Interviewer: The target is a Streptomyces toxin of the RelE/ParE family, part of a type II toxin-antitoxin system.

Its sequence is: MSADWHWDYDPDHEHVAGGIPGHVVAEVERLASQLVDLARTGIDVSDFGNGPRPGGLRRMDAAGGWFYFLVAPRATLIIIVRIVPPFDAL

The starting design, an 88-residue minibinder, is: SEEEELEEEIEELMEMFAPPPDIDPEALIELAESFVSNGPYSEAQLREVARLMRELRESDDPREMLRIARRLLRFLAESIARKILRRR

Structure prediction before any mutation:
């Protein structure tokens, strides 16, 4: 059965997204939602984005910066651990 | 026990997220920074993270760098493991 996929911040929203410009956070959350939507349809999203190996910590461009995320398939969870905004958005 | 479940989940995450042994040193440092960039750390944990990151940046021994990076990874793996187990 298609799993109950969700995304979340680790440790939480304030620690990861606090102090990040709102338009950057909005784009990161939009992309995370797209990853969740794809995973819910049965697409393997574990290798989406870039990283030094498949299945590890991934990164994806967003709003001129990037964010780091993990895909934990057994937990049906996508975890955002860091957002790096573009220099000119600081 | 709950402690045993936590340790098993941490070890699984550690294996899943482990840096490859042939990773470029600059990439390893960047990766390790992401392991510990955000956390509700105690003062003792903050000092340990700072020490490990300093040792990692100063090391020129790839095996030592990998051991340090895995110690940093454990901070992230434990945080995620606790989150996973709480959702159950």
């Amino acid at each position: 059965m298609s799993a109950d996929w969700h995304w979340d911040y680790d440790p939480d929203h304030e620690h990861v997204a606090g102090g990040i410009p709102g338009h950057v956070v909005a784009e990161v959350e939009r992309l995370a939602s797209q990853l969740v939507d794809l995973a819910r349809t049965g697409i393997d999203v574990s290798d989406f984005g870039n990283g030094p190996r498949p299945g590890g910590l991934r990164r994806m461009d967003a709003a001129g910066g990037w964010f780091y995320f993990l895909v934990a398939p057994r937990a049906t969870l996508i975890i955002i651990v860091r957002i790096v905004p573009p220099f000119d958005a600081l | 026990s709950e402690e045993e479940e936590l340790e098993e989940e941490i070890e699984e995450l550690m294996e899943m997220f482990a840096p490859p042994p042939d990773i470029d040193p600059e990439a390893l440092i960047e990766l390790a920074e992401s392991f510990v960039s955000n956390g509700p750390y105690s003062e003792a944990q903050l000092r340990e993270v700072a020490r490990l990151m300093r040792e990692l940046r100063e090391s020129d021994d790839p095996r030592e760098m990998l051991r340090i990076a895995r110690r940093l990874l454990r901070f992230l793996a434990e945080s995620i493991a606790r989150k996973i187990l709480r959702r159950r």

Where is the site?

Designer: It spans target strands carrying Asp8, Tyr68, Leu70, Ile79, Val81 and Arg82, loops carrying Asp10, Pro11, Pro52, Arg53 and Leu57, and helical residues including His15 and Arg74. All structures and outcomes here come from prediction, not measurement. Each trial modifies the reference, the best design so far, and is compared with it.

Interviewer: The first change is Ile80→Leu, in binder helix 4. The isoleucine rests against target Asp10 and Ile79.

Designer: It is predicted to be strongly deleterious, and the binder cannot be placed reliably. Leucine is the same size, so the position of the branch probably matters.

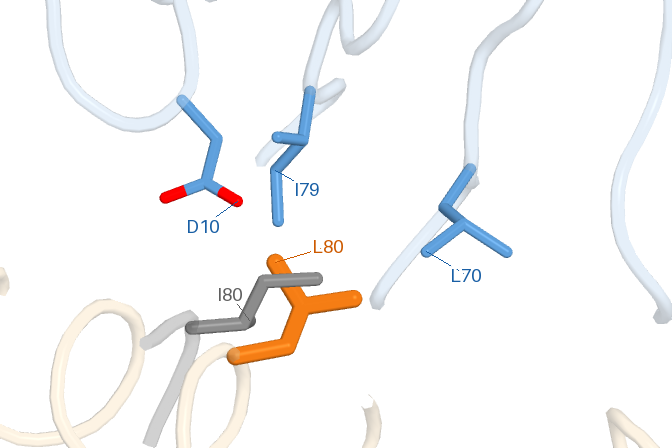
Ile80→Leu near target Asp10, Leu70 and Ile79, with the old side chain gray, the new one orange and target residues blue. These views use one predicted model apiece and draw its polar contacts as dashes; the text goes by what most predictions agree on, which may be fewer bonds.

Interviewer: What about Pro20→Tyr? This loop proline lies against target Pro52 and Arg53.

Designer: The variant ranks far lower, with no dependable binding mode. Proline's compact, rigid ring may shape the loop in a way tyrosine cannot.

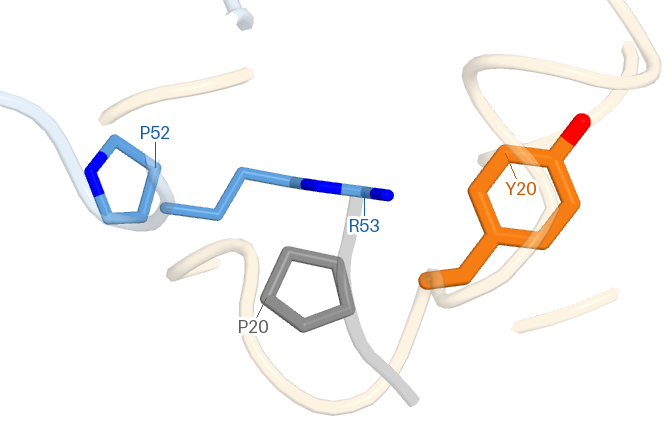
Pro20→Tyr, overlaid on the reference pose, beside target Pro52 and Arg53.

Interviewer: And Phe17→Glu/Ser34→Tyr? Phe17, in helix 1, touches target Leu70. Ser34, in helix 2, touches target Tyr68 and hydrogen-bonds to Arg82.

Designer: This is expected to be a much weaker binder, and its placement is uncertain. A charge beside leucine or crowding by tyrosine could be responsible, but the trial cannot separate them.

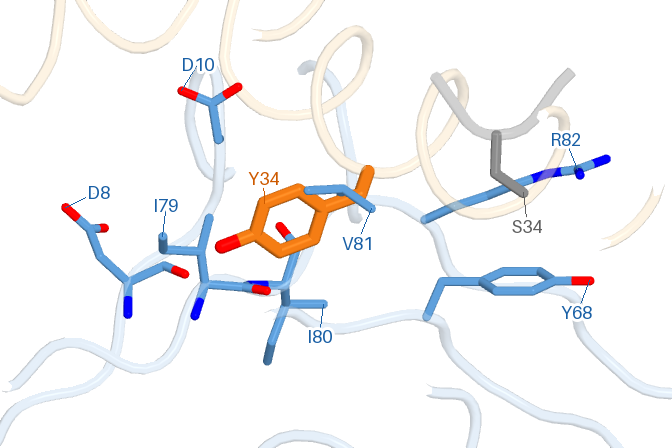
Ser34→Tyr, overlaid on the reference pose, with target residues including Tyr68, Val81 and Arg82.

Interviewer: Glu9, in helix 1, only grazes target Arg74. How does Glu9→Leu fare?

Designer: It ranks lower, without a reliable complex. So marginal a contact does little to explain that.

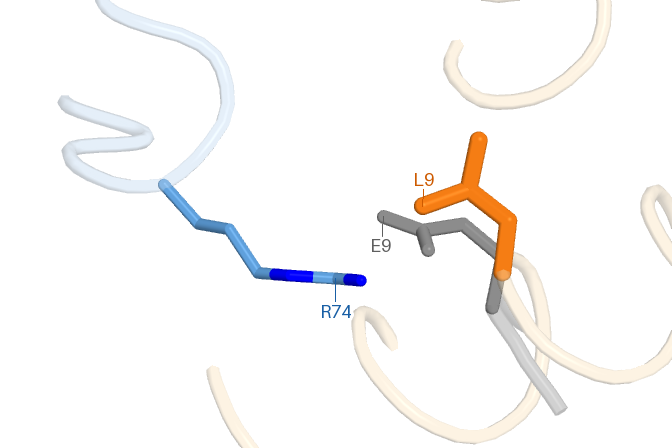
Glu9→Leu with target Arg74.

Interviewer: What of Arg88→Trp, at the binder's C-terminus, which has no lasting target contact?

Designer: The change is predicted to be deleterious. The binding mode becomes uncertain, for reasons the contacts do not reveal.

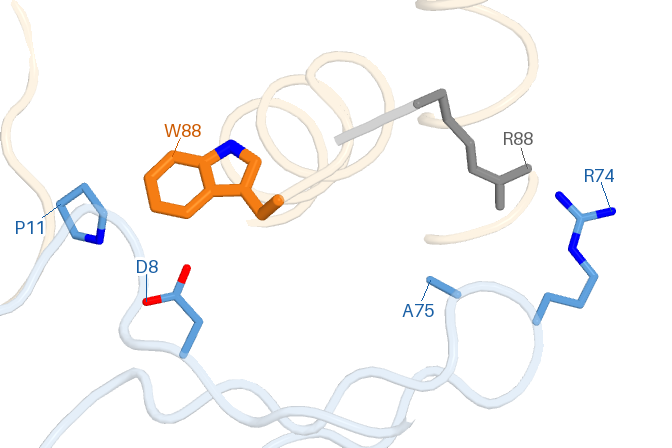
Arg88→Trp, overlaid on the reference pose, with target Asp8, Pro11, Arg74 and Ala75.

Interviewer: Glu9→Leu/Ser34→Ala alters the glutamate near target Arg74 and the serine that meets Tyr68 and Arg82.

Designer: The pair ranks lower and cannot be positioned with confidence. Alanine lacks serine's hydroxyl, but Glu9→Leu ranks lower alone, so alanine may not be to blame.

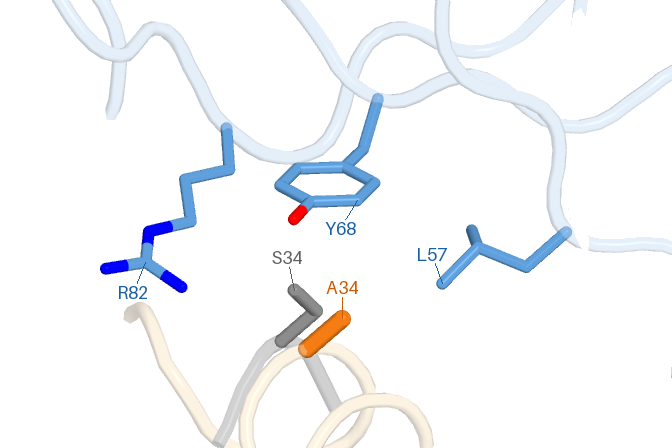
Ser34→Ala among target Leu57, Tyr68 and Arg82.

Interviewer: What happens with Phe17→Met, replacing the ring against target Leu70?

Designer: That is expected to be a much stronger binder, and it becomes the reference. Met17 keeps the Leu70 contact and also reaches target Gly56. A flexible hydrophobic chain probably fits this surface better than a rigid ring.

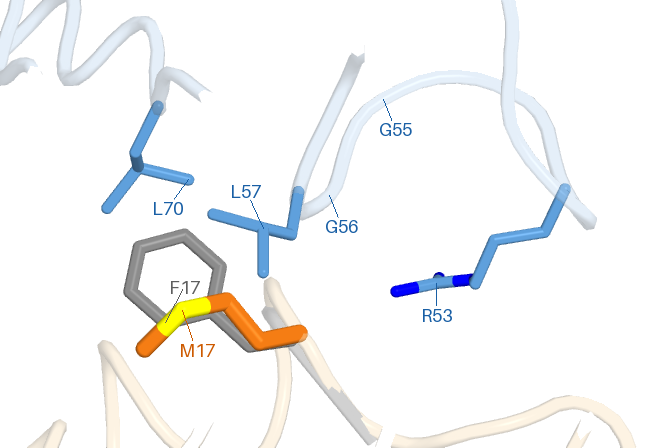
Phe17→Met with target Arg53, Gly55, Gly56, Leu57 and Leu70.

Interviewer: Next is Pro40→Tyr, in a binder loop touching target Pro11.

Designer: It ranks far lower. Tyrosine keeps Pro11, meets target His15 and hydrogen-bonds to its backbone. However, binder Met16 loses its backbone hydrogen bond to target Arg53, and binder Ile23 and Leu31 leave target Pro52 and Leu57. Accommodating the ring may shift the binder, so a local gain costs contacts elsewhere.

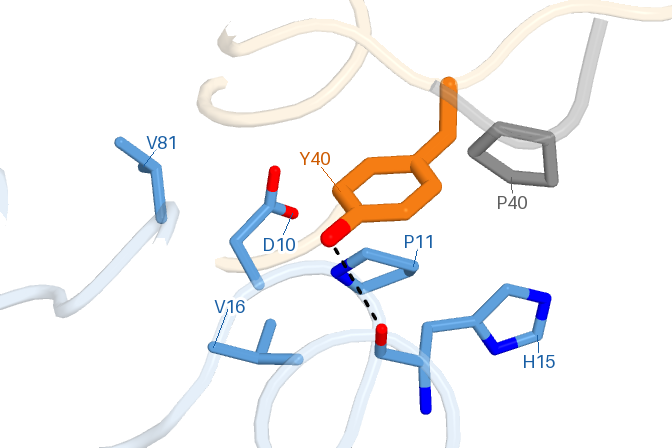
Pro40→Tyr, with the old binder overlaid on the new pose, near target Pro11, His15 and Val16.

Interviewer: How about Ser34→Val, at the serine that touches target Tyr68 and bonds to Arg82?

Designer: This is predicted to be beneficial and joins Met17 in the reference. Valine gives up the hydrogen bond but nestles against target Leu57, Tyr68 and Arg82. Some other contacts go, including binder Met17 with target Gly56. The patch seems to suit a compact nonpolar group.

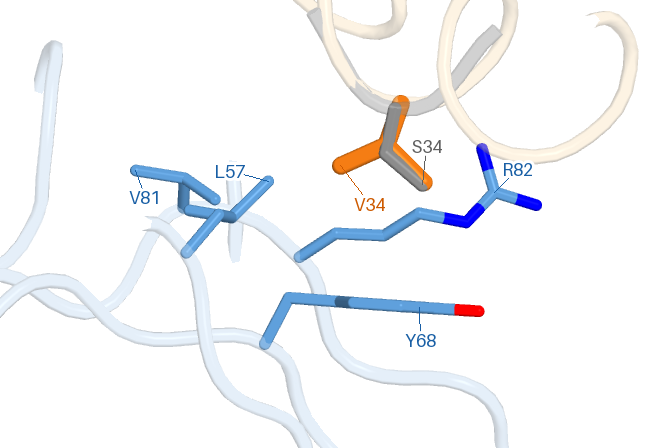
Ser34→Val with target Leu57, Tyr68, Val81 and Arg82.

Interviewer: In this reference, Glu9 has no persistent target contact. What does Glu9→Asp do?

Designer: The design ranks far lower. Asp9 just brushes target Arg74, binder Val34 loses target Arg82, and binder Asn38 trades target Pro11 for His15. Those shifts hardly explain the drop, though aspartate's poor helix propensity might contribute.

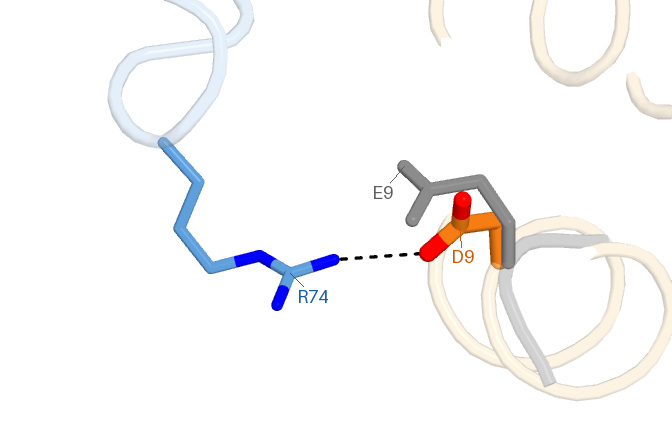
Glu9→Asp with target Arg74.

Interviewer: And Leu76→Arg, in helix 4, where leucine sits against target Val81?

Designer: It is predicted to be neutral, so the reference stays. Arginine keeps Val81 and adds a salt bridge to target Asp10 and a hydrogen bond to its backbone. Losses elsewhere, including binder Ile80 with target Leu70, may offset this.

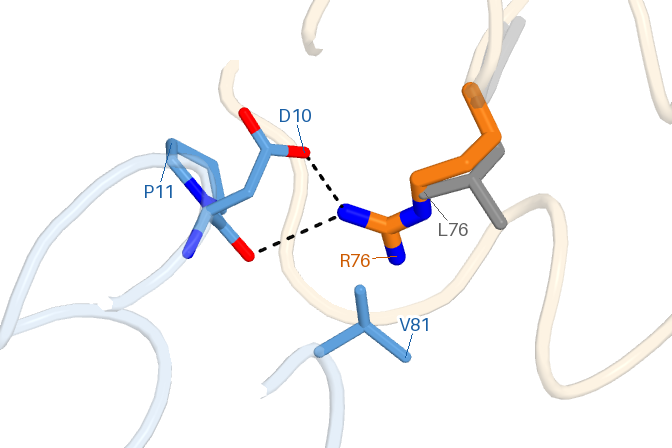
Leu76→Arg with target Asp10, Pro11 and Val81.

Interviewer: Glu33→Pro changes a helix 2 residue that skims target Arg82.

Designer: The rank is about the same, and the change is not kept. Proline also skims Arg82, while binder Val34 loses target Leu57. Proline often disrupts helices, and the contacts do not explain its tolerance here.

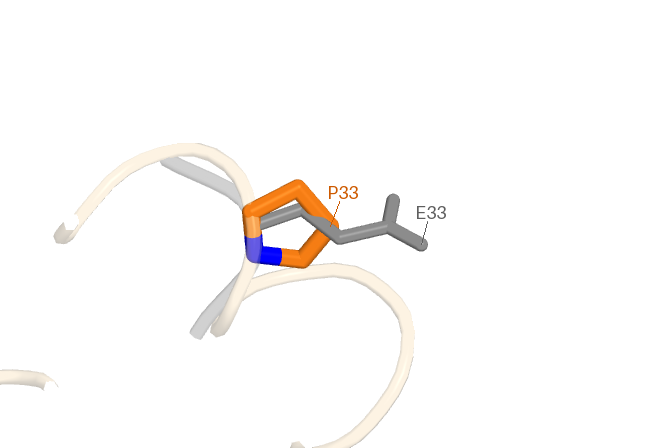
Glu33→Pro, with no target residue near enough to draw.

Interviewer: What about Ile80→Met? The isoleucine now contacts target Asp10, Leu70 and Ile79.

Designer: A much weaker binder is expected, with no trustworthy placement. Together with the leucine result, this suggests the site needs isoleucine's beta-branched shape as well as its hydrophobicity.

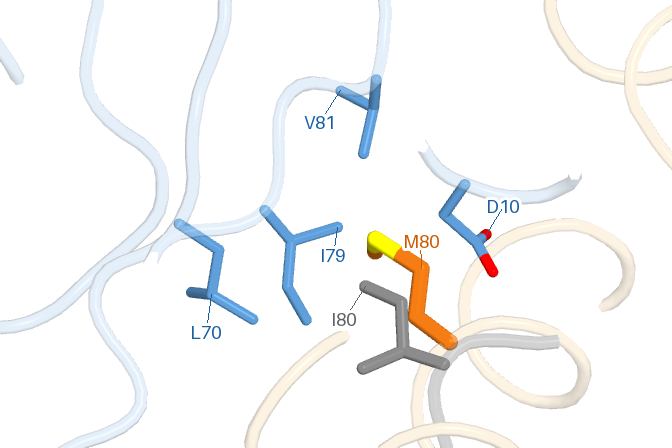
Ile80→Met with target Asp10, Leu70, Ile79 and Val81.

Interviewer: Consider Gly39→Leu/Leu76→Arg. The loop glycine lightly touches target Pro11 and His15, and Leu76 meets target Val81.

Designer: The pair ranks higher, and both changes enter the reference. Leu39 lies against Pro11, while Arg76 again bonds to target Asp10 and retains Val81. Binder Leu31 also regains target Leu57. Since Arg76 alone is predicted to be neutral, the added nonpolar contact at 39 probably helps, by itself or in concert with arginine.

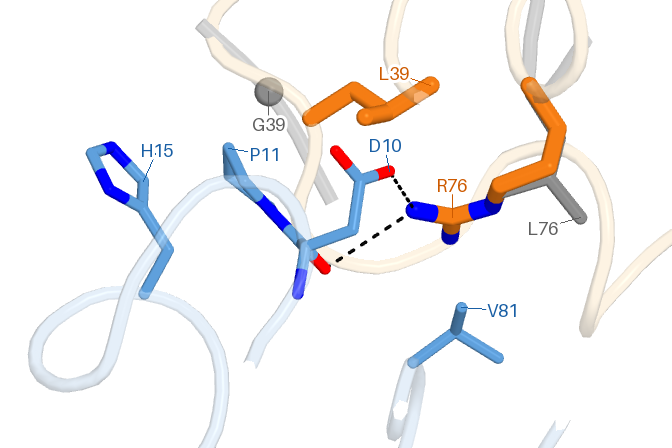
Gly39→Leu/Leu76→Arg with target Asp10, Pro11, His15 and Val81.

Interviewer: Ala69, in helix 4, makes no sustained target contact. How does Ala69→Phe compare?

Designer: It is predicted to be neutral and is left out. Binder Leu31 and Phe35 gain contacts, but the new ring does not engage the target, which may be why the rank holds.

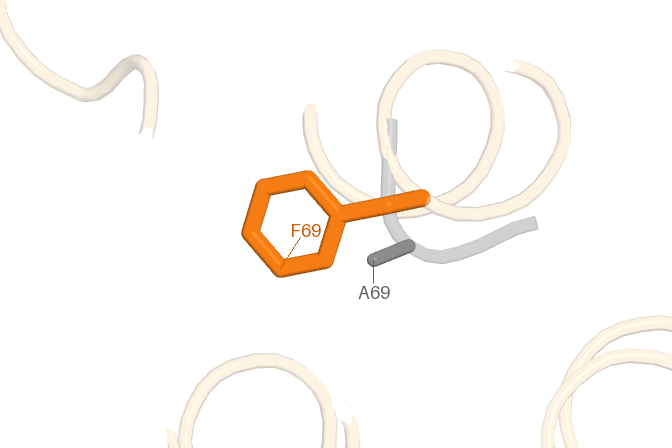
Ala69→Phe, with no target residue within drawing range.

Interviewer: And Glu9→Val/Leu31→Met? Glu9 has no regular partner on the target, while Leu31, in helix 2, touches target Leu57.

Designer: It ranks about level, so the reference stands. Val9 stays clear of the target, and Met31 reaches target Pro52 as well as Leu57. Binder Glu12 and Arg87 lose their packing against target Arg74 and Leu77, so gains and losses may cancel. Neither change is isolated.

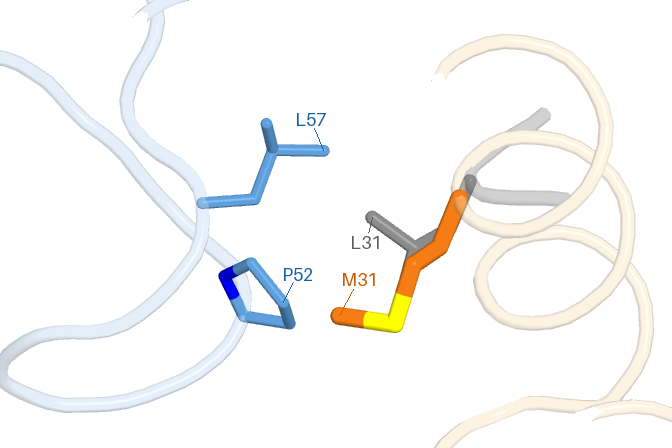
Leu31→Met with target Pro52 and Leu57.

Interviewer: Which design is best overall?

Designer: The one carrying Phe17→Met/Ser34→Val/Gly39→Leu/Leu76→Arg. It ranks far higher than the start and has a confidently predicted interface.

Its sequence is: SEEEELEEEIEELMEMMAPPPDIDPEALIELAEVFVSNLPYSEAQLREVARLMRELRESDDPREMLRIARRLLRFRAESIARKILRRR

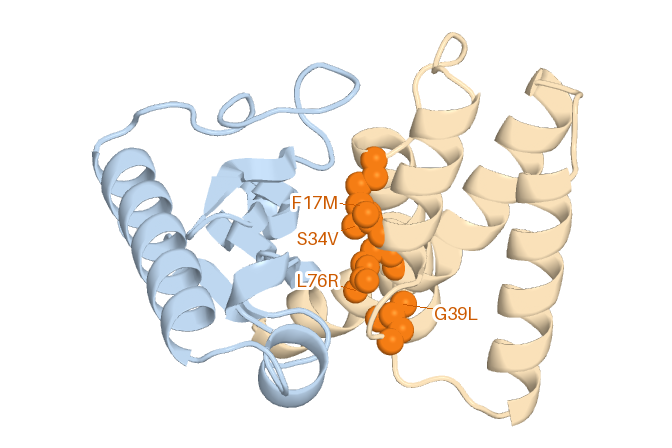
The whole final complex, with the target pale blue, the binder pale orange and side chains that differ from the start as orange spheres.

Interviewer: So what does this target want from a binder?

Designer: The predictions favor nonpolar side chains of particular shapes: flexible methionine at binder position 17 against target Leu70, compact valine at 34 against Leu57 and Tyr68, and isoleucine at 80 against Asp10 and Ile79. They also favor leucine at 39 on target Pro11, together with arginine at 76 beside Asp10.

Polar contacts surround these, though most are not varied here. Binder Glu12 and Lys83 form salt bridges with target Arg74 and Asp8, the binder backbone around position 16 bonds to target Arg53, and binder Asn38 and Ser79 bond to the target's Val81 backbone and Asp10.

The predictions argue against tyrosine in place of binder Pro20 or Pro40, and against leucine or methionine at 80. Even peripheral positions need care, since leucine or aspartate at 9 and tryptophan at 88 all lower the rank. An extra contact appears useful only when the rest of the interface largely holds.